Researcher: The target is an endonuclease VII domain-containing protein from Micrococcaceae, possibly just one domain of it: MDPLLAVRIRQRYGITAVEYAAMLLDQHNLCAVCEKLRPLHVDHCHITGKVRGLVCRPCNTGMGMFNDDADRLLAAAEYITYHKDMMD

The starting binder is a nanobody: QVQLVETGGGSVQAGDSLTLSCAASERISGLKSMGWYRQVPGKEREPVAALSIRRGTENYADSVEGRFTISRDNAKNTMYLRMSSLKPEDTAVYYCAALERLGNGRTSNYWGQGTQVTVSS

Folding the sequences together gives this model.
Amino acid sequence: MDPLLAVRIRQRYGITAVEYAAMLLDQHNLCAVCEKLRPLHVDHCHITGKVRGLVCRPCNTGMGMFNDDADRLLAAAEYITYHKDMMD
Amino acid sequence: QVQLVETGGGSVQAGDSLTLSCAASERISGLKSMGWYRQVPGKEREPVAALSIRRGTENYADSVEGRFTISRDNAKNTMYLRMSSLKPEDTAVYYCAALERLGNGRTSNYWGQGTQVTVSS
């Protein structure tokens, strides 16, 4: 890991370089949401402050645009799925 | 609890192809993901390719995309890495890894012993 990145992660999230590397390996370097091999960011719960996992920028931004509201995210997924399947 | 055995490594010339195999002791269809990593002496392990088992998607590092193919055979409990157009820069010890979901959000990551791939120019 880049030493400067390690210092930044510890200062912002309170996790060590060893913990971050372990999280990477425990996800096979895949985004925790989309499971694509991408550069990952530390994601945390805005309410508790706890680290949830490592996610790619698009997934992190997308969840943030929905204010981390799981019900809204589910509704959006159902909306998209419904309209994709209505082509017959 | 998942044992992994890599085979298929060896020495080849630049431009050659080589296929690595990773036999798993557990059903791979029940795993969260499987992947290939590689390591050059003095450097950290880097991801090469990964399978998201439940989503059925293949992922590749930029340096190998278009040249390497990850696949699986569920009946044989085996994952493969087919490496084409090999370059000297691909020389490394290749490790397979398996991620098992233990329940309640916990996971366990298992590694093989590694197999050497050497590509001469």
């Amino acid at each position: 890991m880049d030493p400067l990145l390690a210092v930044r992660i510890r200062q912002r999230y309170g996790i060590t370089a060893v913990e971050y590397a372990a999280m990477l390996l425990d996800q096979h370097n895949l985004c925790a949401v989309c499971e694509k091999l991408r550069p990952l960011h530390v994601d945390h719960c805005h309410i508790t402050g706890k680290v949830r996992g490592l996610v790619c920028r698009p997934c992190n931004t997308g969840m943030g645009m929905f204010n981390d509201d799981a019900d809204r995210l589910l509704a959006a997924a159902e909306y998209i799925t419904y309209h994709k399947d209505m082509m017959d | 609890q998942v044992q992994l055995v890599e085979t298929g490594g060896g020495s080849v010339q630049a431009g050659d192809s080589l296929t690595l195999s990773c036999a798993a002791s557990e059903r791979i269809s029940g795993l969260k993901s499987m992947g290939w990593y590689r390591q050059v002496p003095g450097k950290e392990r880097e991801p090469v390719a990964a399978l998201s088992i439940r989503r059925g998607t293949e992922n590749y590092a930029d340096s190998v995309e278009g040249r390497f193919t990850i696949s699986r055979d569920n009946a044989k409990n085996t994952m493969y890495l087919r490496m084409s157009s090999l370059k000297p820069e691909d020389t490394a010890v290749y490790y397979c890894a398996a991620l098992e979901r233990l329940g309640n959000g916990r996971t366990s990551n298992y590694w093989g012993q590694g197999t050497q791939v050497t590509v001469s120019s």

Where do they meet?

Modeller: At target residues 24 to 37, a helix end running into a loop. With each chain numbered sequentially, the target's His28 sits among the binder's Ser33, Tyr37, Ala97, Leu99 and Asn109, while CDR2 faces the target's Leu30 and Val33 through Leu37. Every structure and binding effect here is computed, not measured. Each mutant is compared with the reference, the best design so far.

Researcher: Any binding penalty from A97T/S108R?

Modeller: None; the prediction is a bonus, and this becomes the reference. In CDR3, Ala97 only rests against the target's His28. Threonine keeps that contact and adds a hydrogen bond, while the binder's Asn109 loses its own bond to the histidine. Position 108 has no lasting target contact before or after. Still, with both changes made together, neither can claim the gain.

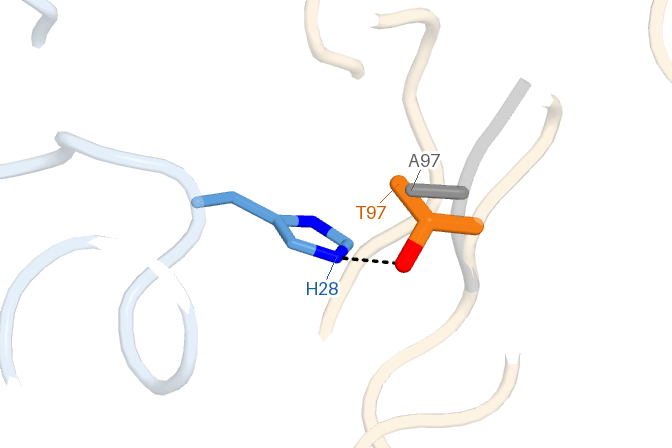
A97T beside the target's His28, with the old side chain gray, the new one orange and target residues blue. In every panel, a dashed line is a polar contact in that particular model; the description keeps to bonds found in a majority of the models.

Researcher: In which direction does T57Q/L99W push binding?

Modeller: Downward, in the prediction. Gln57 in CDR2 makes new hydrogen bonds to the target backbone at Cys34 and Glu35. Trp99 in CDR3 keeps leucine's contacts with the target's Gln27 and His28, but trades Asp26 for Ala32. The salt bridge to the target's Glu35 also passes from the binder's Arg55 to Lys32. The larger side chains may rearrange the interface more than they improve it.

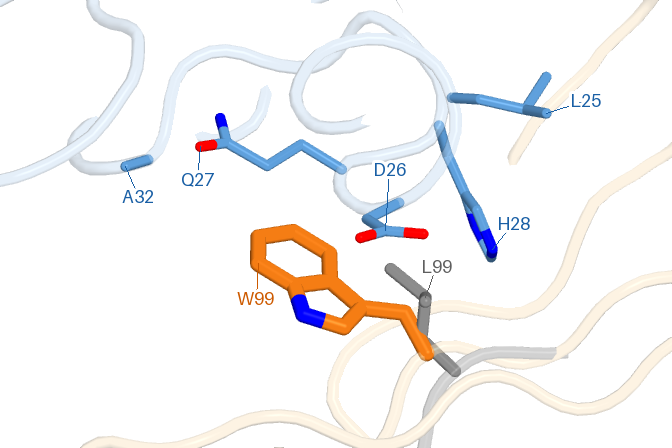
L99W with the target's Leu25 through His28 and Ala32.

Researcher: How would binding shift if the binder took on S33T/T107V?

Modeller: It would probably strengthen, so both changes carry forward. In CDR1, Thr33 preserves serine's hydrogen bond to the target's His28 and, with an extra methyl group, also meets Leu30. Val107 in CDR3 gives up a hydrogen bond to the target's Asp26 backbone, while the binder's Lys32 gains a salt bridge with Glu35. Added packing at 33 is a plausible contributor, though it isn't isolated.

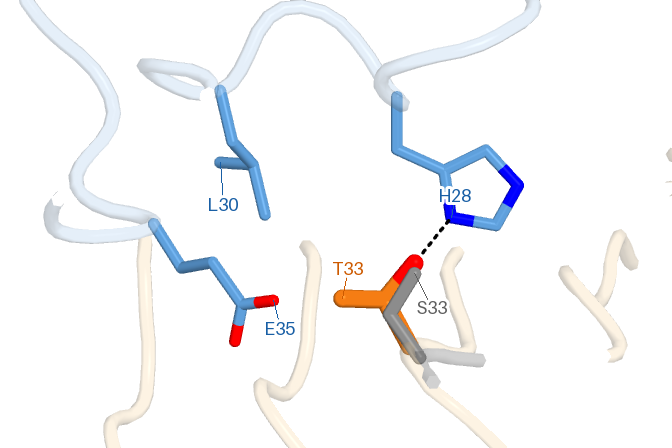
S33T with the target's His28, Leu30 and Glu35.

Researcher: True or false: M34R/R55I makes the nanobody a weaker binder.

Modeller: True, it is predicted to be far weaker, with no reliable bound arrangement. In the reference, Arg55 in CDR2 hydrogen-bonds to the target backbone at Val33 and Cys34 and pairs with Glu35, none of which isoleucine can do. Met34 in CDR1 only grazes the target's His28. That position usually points into a nanobody's core, so arginine there could disturb the fold.

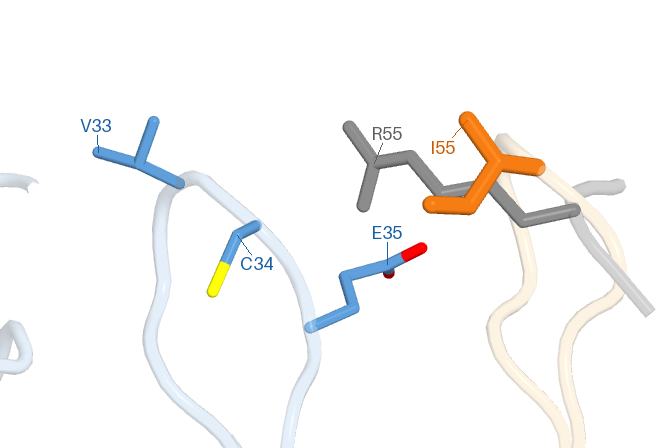
R55I with the target's Val33, Cys34 and Glu35.

Researcher: Real talk, is R55F bad news for binding?

Modeller: No, good news: predicted binding rises, and this is the new reference. Phenylalanine drops arginine's hydrogen bonds and salt bridge but still lies against the target's Cys34 and Glu35. A flat ring may cover that surface well enough to outweigh the lost polar contacts, particularly with the binder's Lys32 already pairing with Glu35.

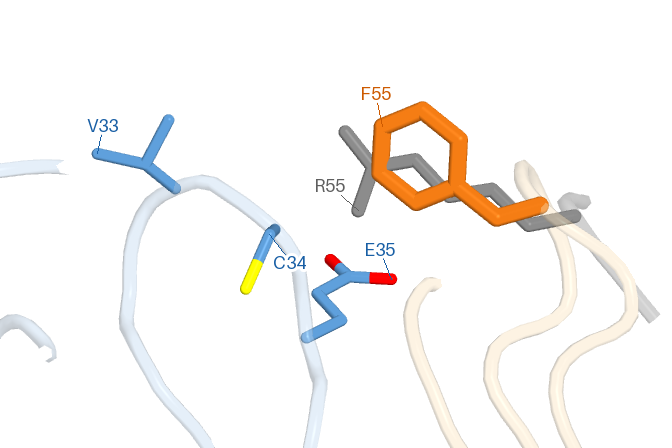
R55F with the target's Val33, Cys34 and Glu35.

Researcher: Any binding penalty from T97N/N109I?

Modeller: Yes, a predicted penalty. Asn97 still hydrogen-bonds to the target's His28 but no longer fits snugly against it. Ile109, also in CDR3, replaces a hydrogen bond to the target's Leu25 backbone with nonpolar contact. The binder's Thr33 loses its hold on His28, Leu30 and Glu35 too, so the cost may come from unsettling the group around the histidine.

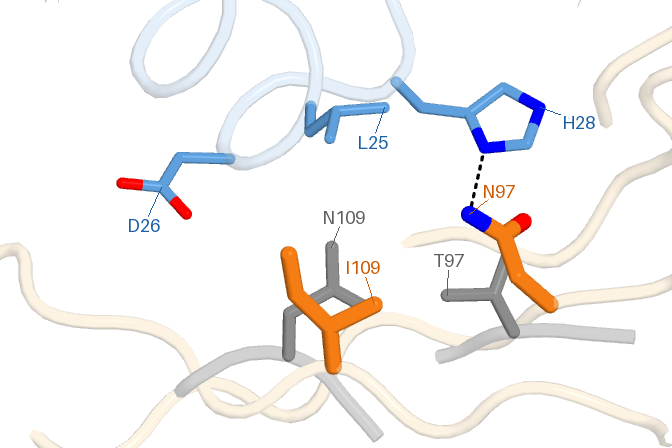
T97N and N109I with the target's Leu25, Asp26 and His28.

Researcher: In which direction does I53L/N59R push binding?

Modeller: Steeply downward, and the prediction settles on no convincing complex. Both sit in CDR2. Ile53 hardly reaches the target's Glu35, but Asn59 nestles against Leu30, Lys36 and Leu37 and hydrogen-bonds to the target backbone at Glu35 and Leu37. A short amide suits that job. Arginine may be too long, and would bring positive charge near Lys36, though I53L could also contribute.

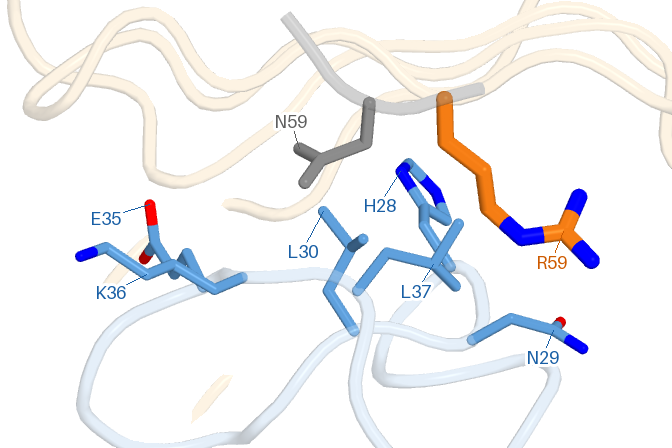
N59R with the target's His28 through Leu30 and Glu35 through Leu37.

Researcher: How would binding shift if the binder took on T97A/N104G?

Modeller: It would probably not shift, so the reference stays. Alanine still touches the target's His28 but cannot hydrogen-bond to it, and the binder's Asn109 takes over that role. Position 104 in CDR3 makes no persistent contact either way. This suggests the histidine can use either partner, and cautions against crediting Thr97 alone for the earlier gain.

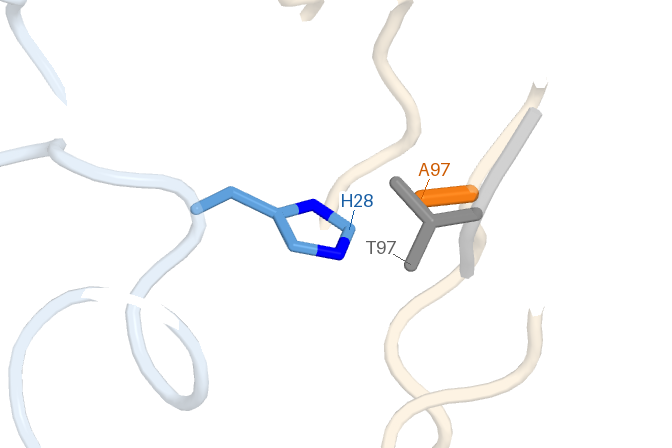
T97A beside the target's His28.

Researcher: True or false: L99T makes the nanobody a weaker binder.

Modeller: True, it is expected to be weaker. Leu99 spans the target's Asp26, Gln27 and His28, whereas threonine touches only His28. The binder's Asn109 gains a hydrogen bond to the histidine, apparently without making up the difference. Threonine, short and branched close to the backbone, seems to lack the reach for this spot.

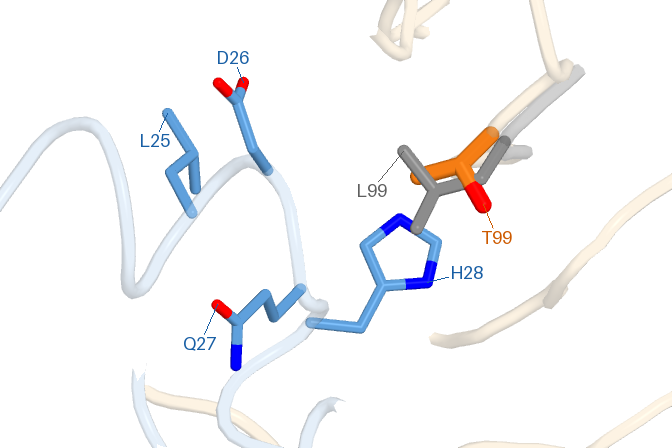
L99T with the target's Leu25 through His28.

Researcher: Real talk, is T33Y bad news for binding?

Modeller: Yes, predicted binding suffers badly. Tyrosine keeps contact with the target's His28, Leu30 and Glu35 and adds Gln27, but loses threonine's hydrogen bond to His28. The binder's Lys32 salt bridge and Asn109's bond to the target's Leu25 backbone also disappear. The ring probably crowds a space suited to a small hydroxyl side chain.

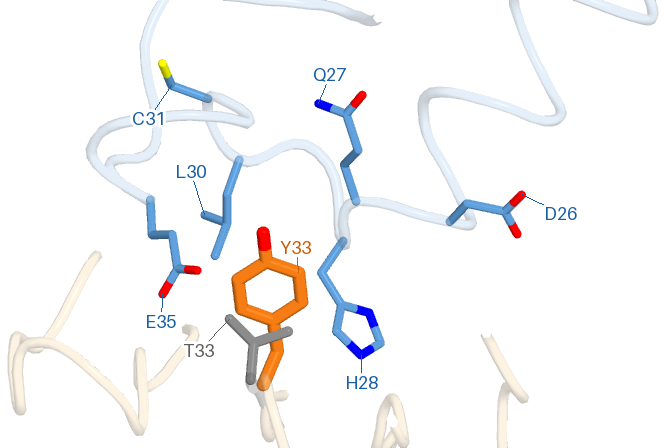
T33Y with the target's Asp26 through His28, Leu30, Cys31 and Glu35.

Researcher: Any binding penalty from K32H/F55S?

Modeller: Yes, a heavy predicted penalty, with the binder's placement left uncertain. In the reference, Lys32 in CDR1 pairs with the target's Glu35, while Phe55 covers Glu35 and Cys34. Histidine is shorter than lysine and mostly uncharged, and serine offers little surface. Weakening both holds on this glutamate could explain the drop.

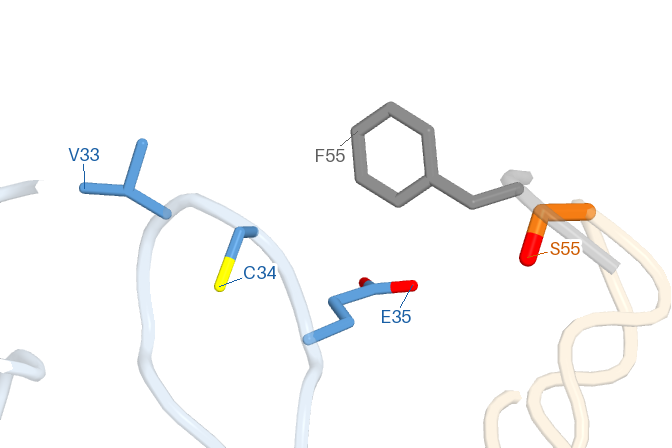
F55S with the target's Val33, Cys34 and Glu35.

Researcher: In which direction does S52R/N59M push binding?

Modeller: Far downward by prediction, and no trustworthy docking emerges. Ser52 in CDR2 normally sits close against the target's Glu35 and hydrogen-bonds to it. Arginine has a complementary charge but may simply not fit. Methionine at 59 has no amide to reproduce asparagine's bonds to the target backbone. Either change might be responsible.

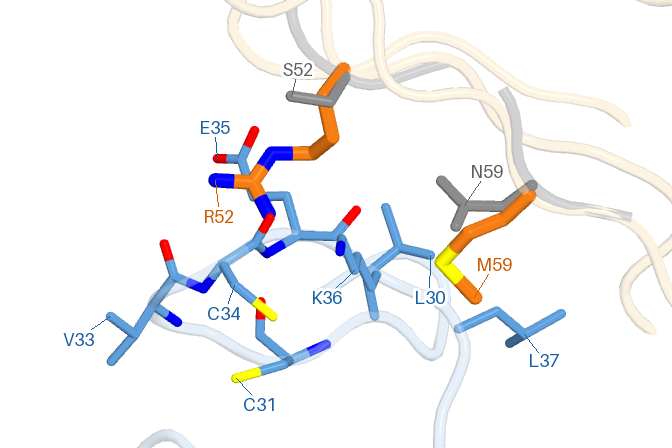
S52R and N59M laid onto the reference pose, with the target's Leu30, Cys31 and Val33 through Leu37.

Researcher: How would binding shift if the binder took on S52H/N59Y?

Modeller: It would likely weaken a great deal, again without a dependable model of the complex. Rings replace the two small polar residues that grip the target's Glu35 and Leu37. Both newcomers can hydrogen-bond, but probably not at such short range. This suggests CDR2 has little spare room here, although neither position is tested alone.

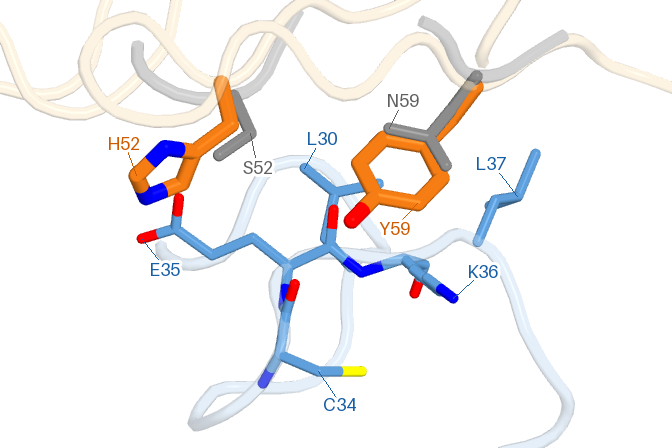
S52H and N59Y laid onto the reference pose, with the target's Leu30 and Cys34 through Leu37.

Researcher: True or false: T33Q/G35F makes the nanobody a weaker binder.

Modeller: True, much weaker in the prediction. Gln33 loses the target's His28 and Leu30, keeping only Glu35. At binder position 35 in CDR1, phenylalanine presses on His28, which glycine merely brushes. The framework's Tyr37 gains a bond to that histidine but loses its Leu25 contact and a bond to Asn29. Glycine may be leaving room that the target needs.

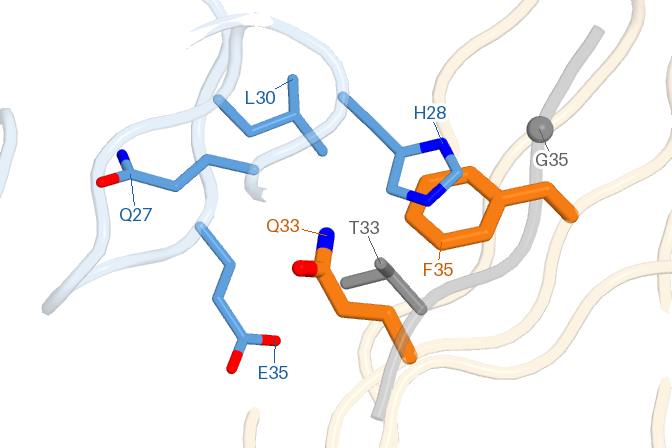
T33Q and G35F with the target's Gln27, His28, Leu30 and Glu35.

Researcher: Real talk, is L99Y bad news for binding?

Modeller: Yes, modelled binding falls. Tyrosine keeps the target's Asp26 and His28 and adds a hydrogen bond to the Leu25 backbone. However, it lets go of Gln27, and the binder's Tyr37 no longer rests on Leu25. The larger ring may buy its new bond at the expense of the surrounding fit.

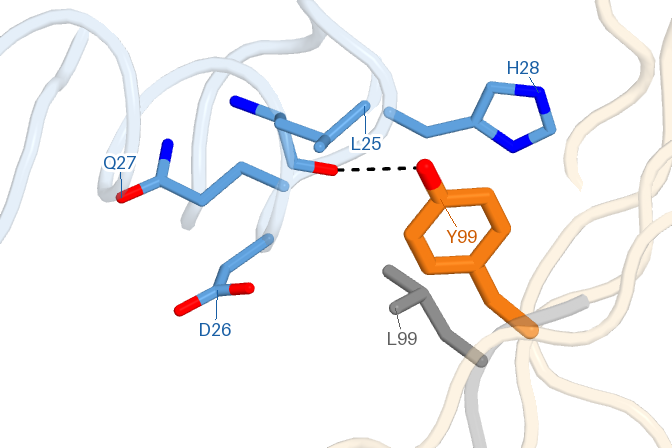
L99Y with the target's Leu25 through His28.

Researcher: Any binding penalty from L99N?

Modeller: None predicted, and no bonus either, so leucine stays. Asparagine keeps the target's His28 and exchanges packing on Asp26 and Gln27 for a hydrogen bond to the Asp26 backbone. The binder's Asn109 also bonds to His28. Since asparagine resembles leucine in length and branching, shape may matter more here than hydrophobicity.

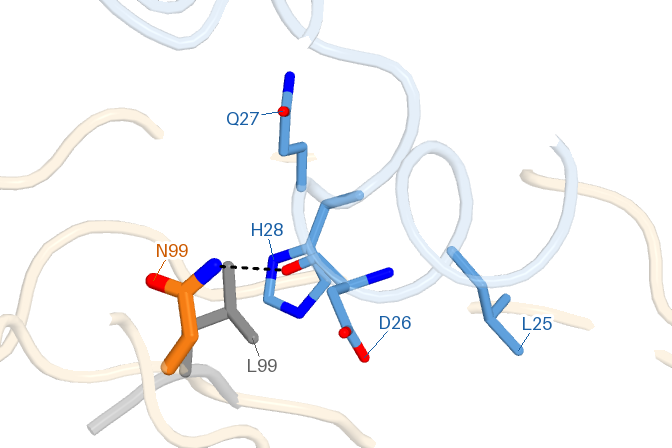
L99N with the target's Leu25 through His28.

Researcher: In which direction does G35N/L99V push binding?

Modeller: Sharply downward, as modelled. Val99, like threonine, retains only the target's His28. Asn35 moves in against that histidine, and the binder's Thr33 loses its hydrogen bond there. The binder's Tyr37 and Asn59 also lose contact with the target's Leu25 and Leu30, respectively. Crowding at 35 may compound the shorter reach at 99.

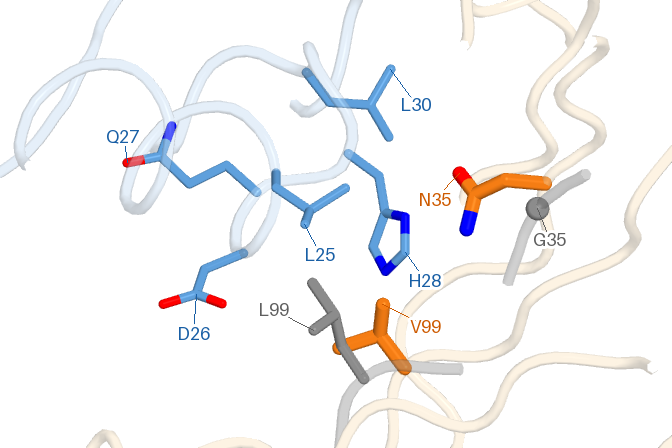
G35N and L99V with the target's Leu25 through His28 and Leu30.

Researcher: How would binding shift if the binder took on K32R/L99R?

Modeller: It would likely weaken substantially. Arg32 keeps the salt bridge to the target's Glu35 and adds a bond to its Ala32 backbone. Arg99 still meets the target's Gln27 and His28 and now bonds to the Asp26 backbone, while the binder's Asn109 moves from Leu25 to Asp26. These contacts look reasonable and don't explain so large a drop.

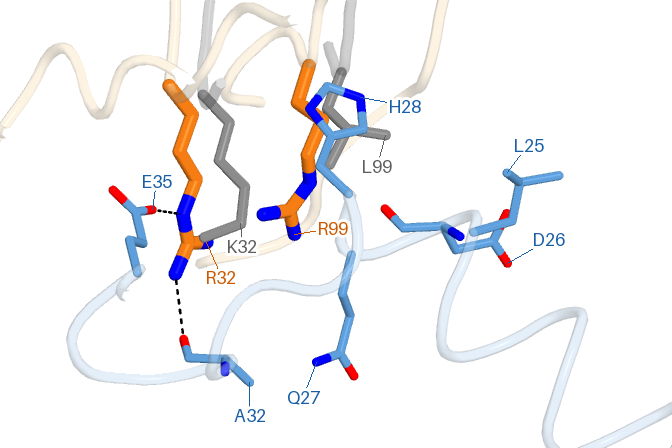
K32R and L99R with the target's Leu25 through His28, Ala32 and Glu35.

Researcher: True or false: T33Q/L99Y makes the nanobody a weaker binder.

Modeller: True, it is computed to be far weaker, with no credible binding position. Thr33 and Leu99 both contact the target's His28 in the reference, and each gives way to something larger. L99Y is already unfavorable alone, and T33Q appears in another poor mutant, so crowding around the histidine is a reasonable guess.

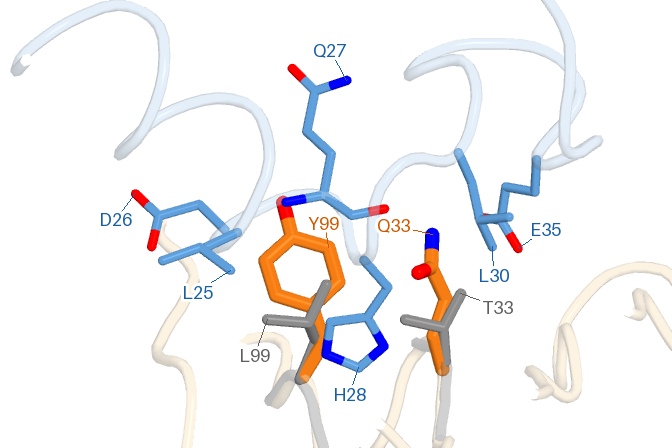
T33Q and L99Y with the target's Leu25 through His28, Leu30 and Glu35.

Researcher: Which design comes out best overall?

Modeller: The one carrying S33T/R55F/A97T/T107V/S108R: QVQLVETGGGSVQAGDSLTLSCAASERISGLKTMGWYRQVPGKEREPVAALSIRFGTENYADSVEGRFTISRDNAKNTMYLRMSSLKPEDTAVYYCTALERLGNGRVRNYWGQGTQVTVSS

It is predicted to bind far better than the starting nanobody, with moderate confidence in the modelled interface.

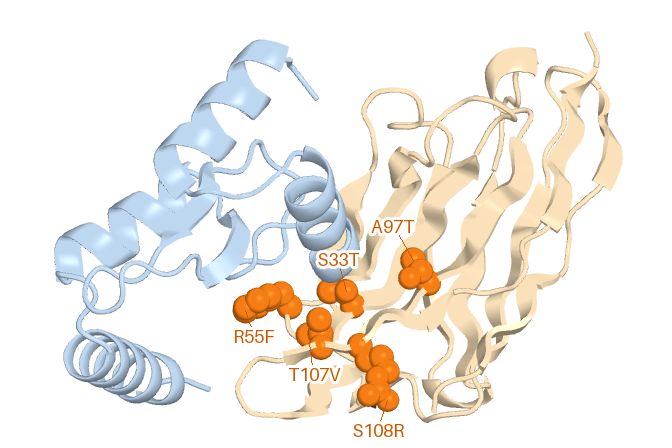
The final complex, with the target pale blue, the binder pale orange and side chains that differ from the start as orange spheres.

Researcher: What does this target want from a binder?

Modeller: Around the target's His28, the predictions favor compact side chains: threonine at binder position 33, glycine at 35, threonine or alanine at 97, and leucine or asparagine at 99. The binder's Tyr37, Asn109 and Trp111 hold the neighboring Leu25, with Tyr37 also bonding to Asn29.

Along the target's Cys34 through Leu37, they favor the binder's Lys32 for charge pairing, small polar Ser52 and Asn59 for close hydrogen bonds, and Phe55 for aromatic cover, the only gain traced to a single change.

They disfavor a ring at 33 and either large or short, branched residues at 99. Extra bulk at 35, 52 and 59 also looks risky, though that evidence comes from paired changes. Above all, they discourage adding a contact that displaces the ones around it.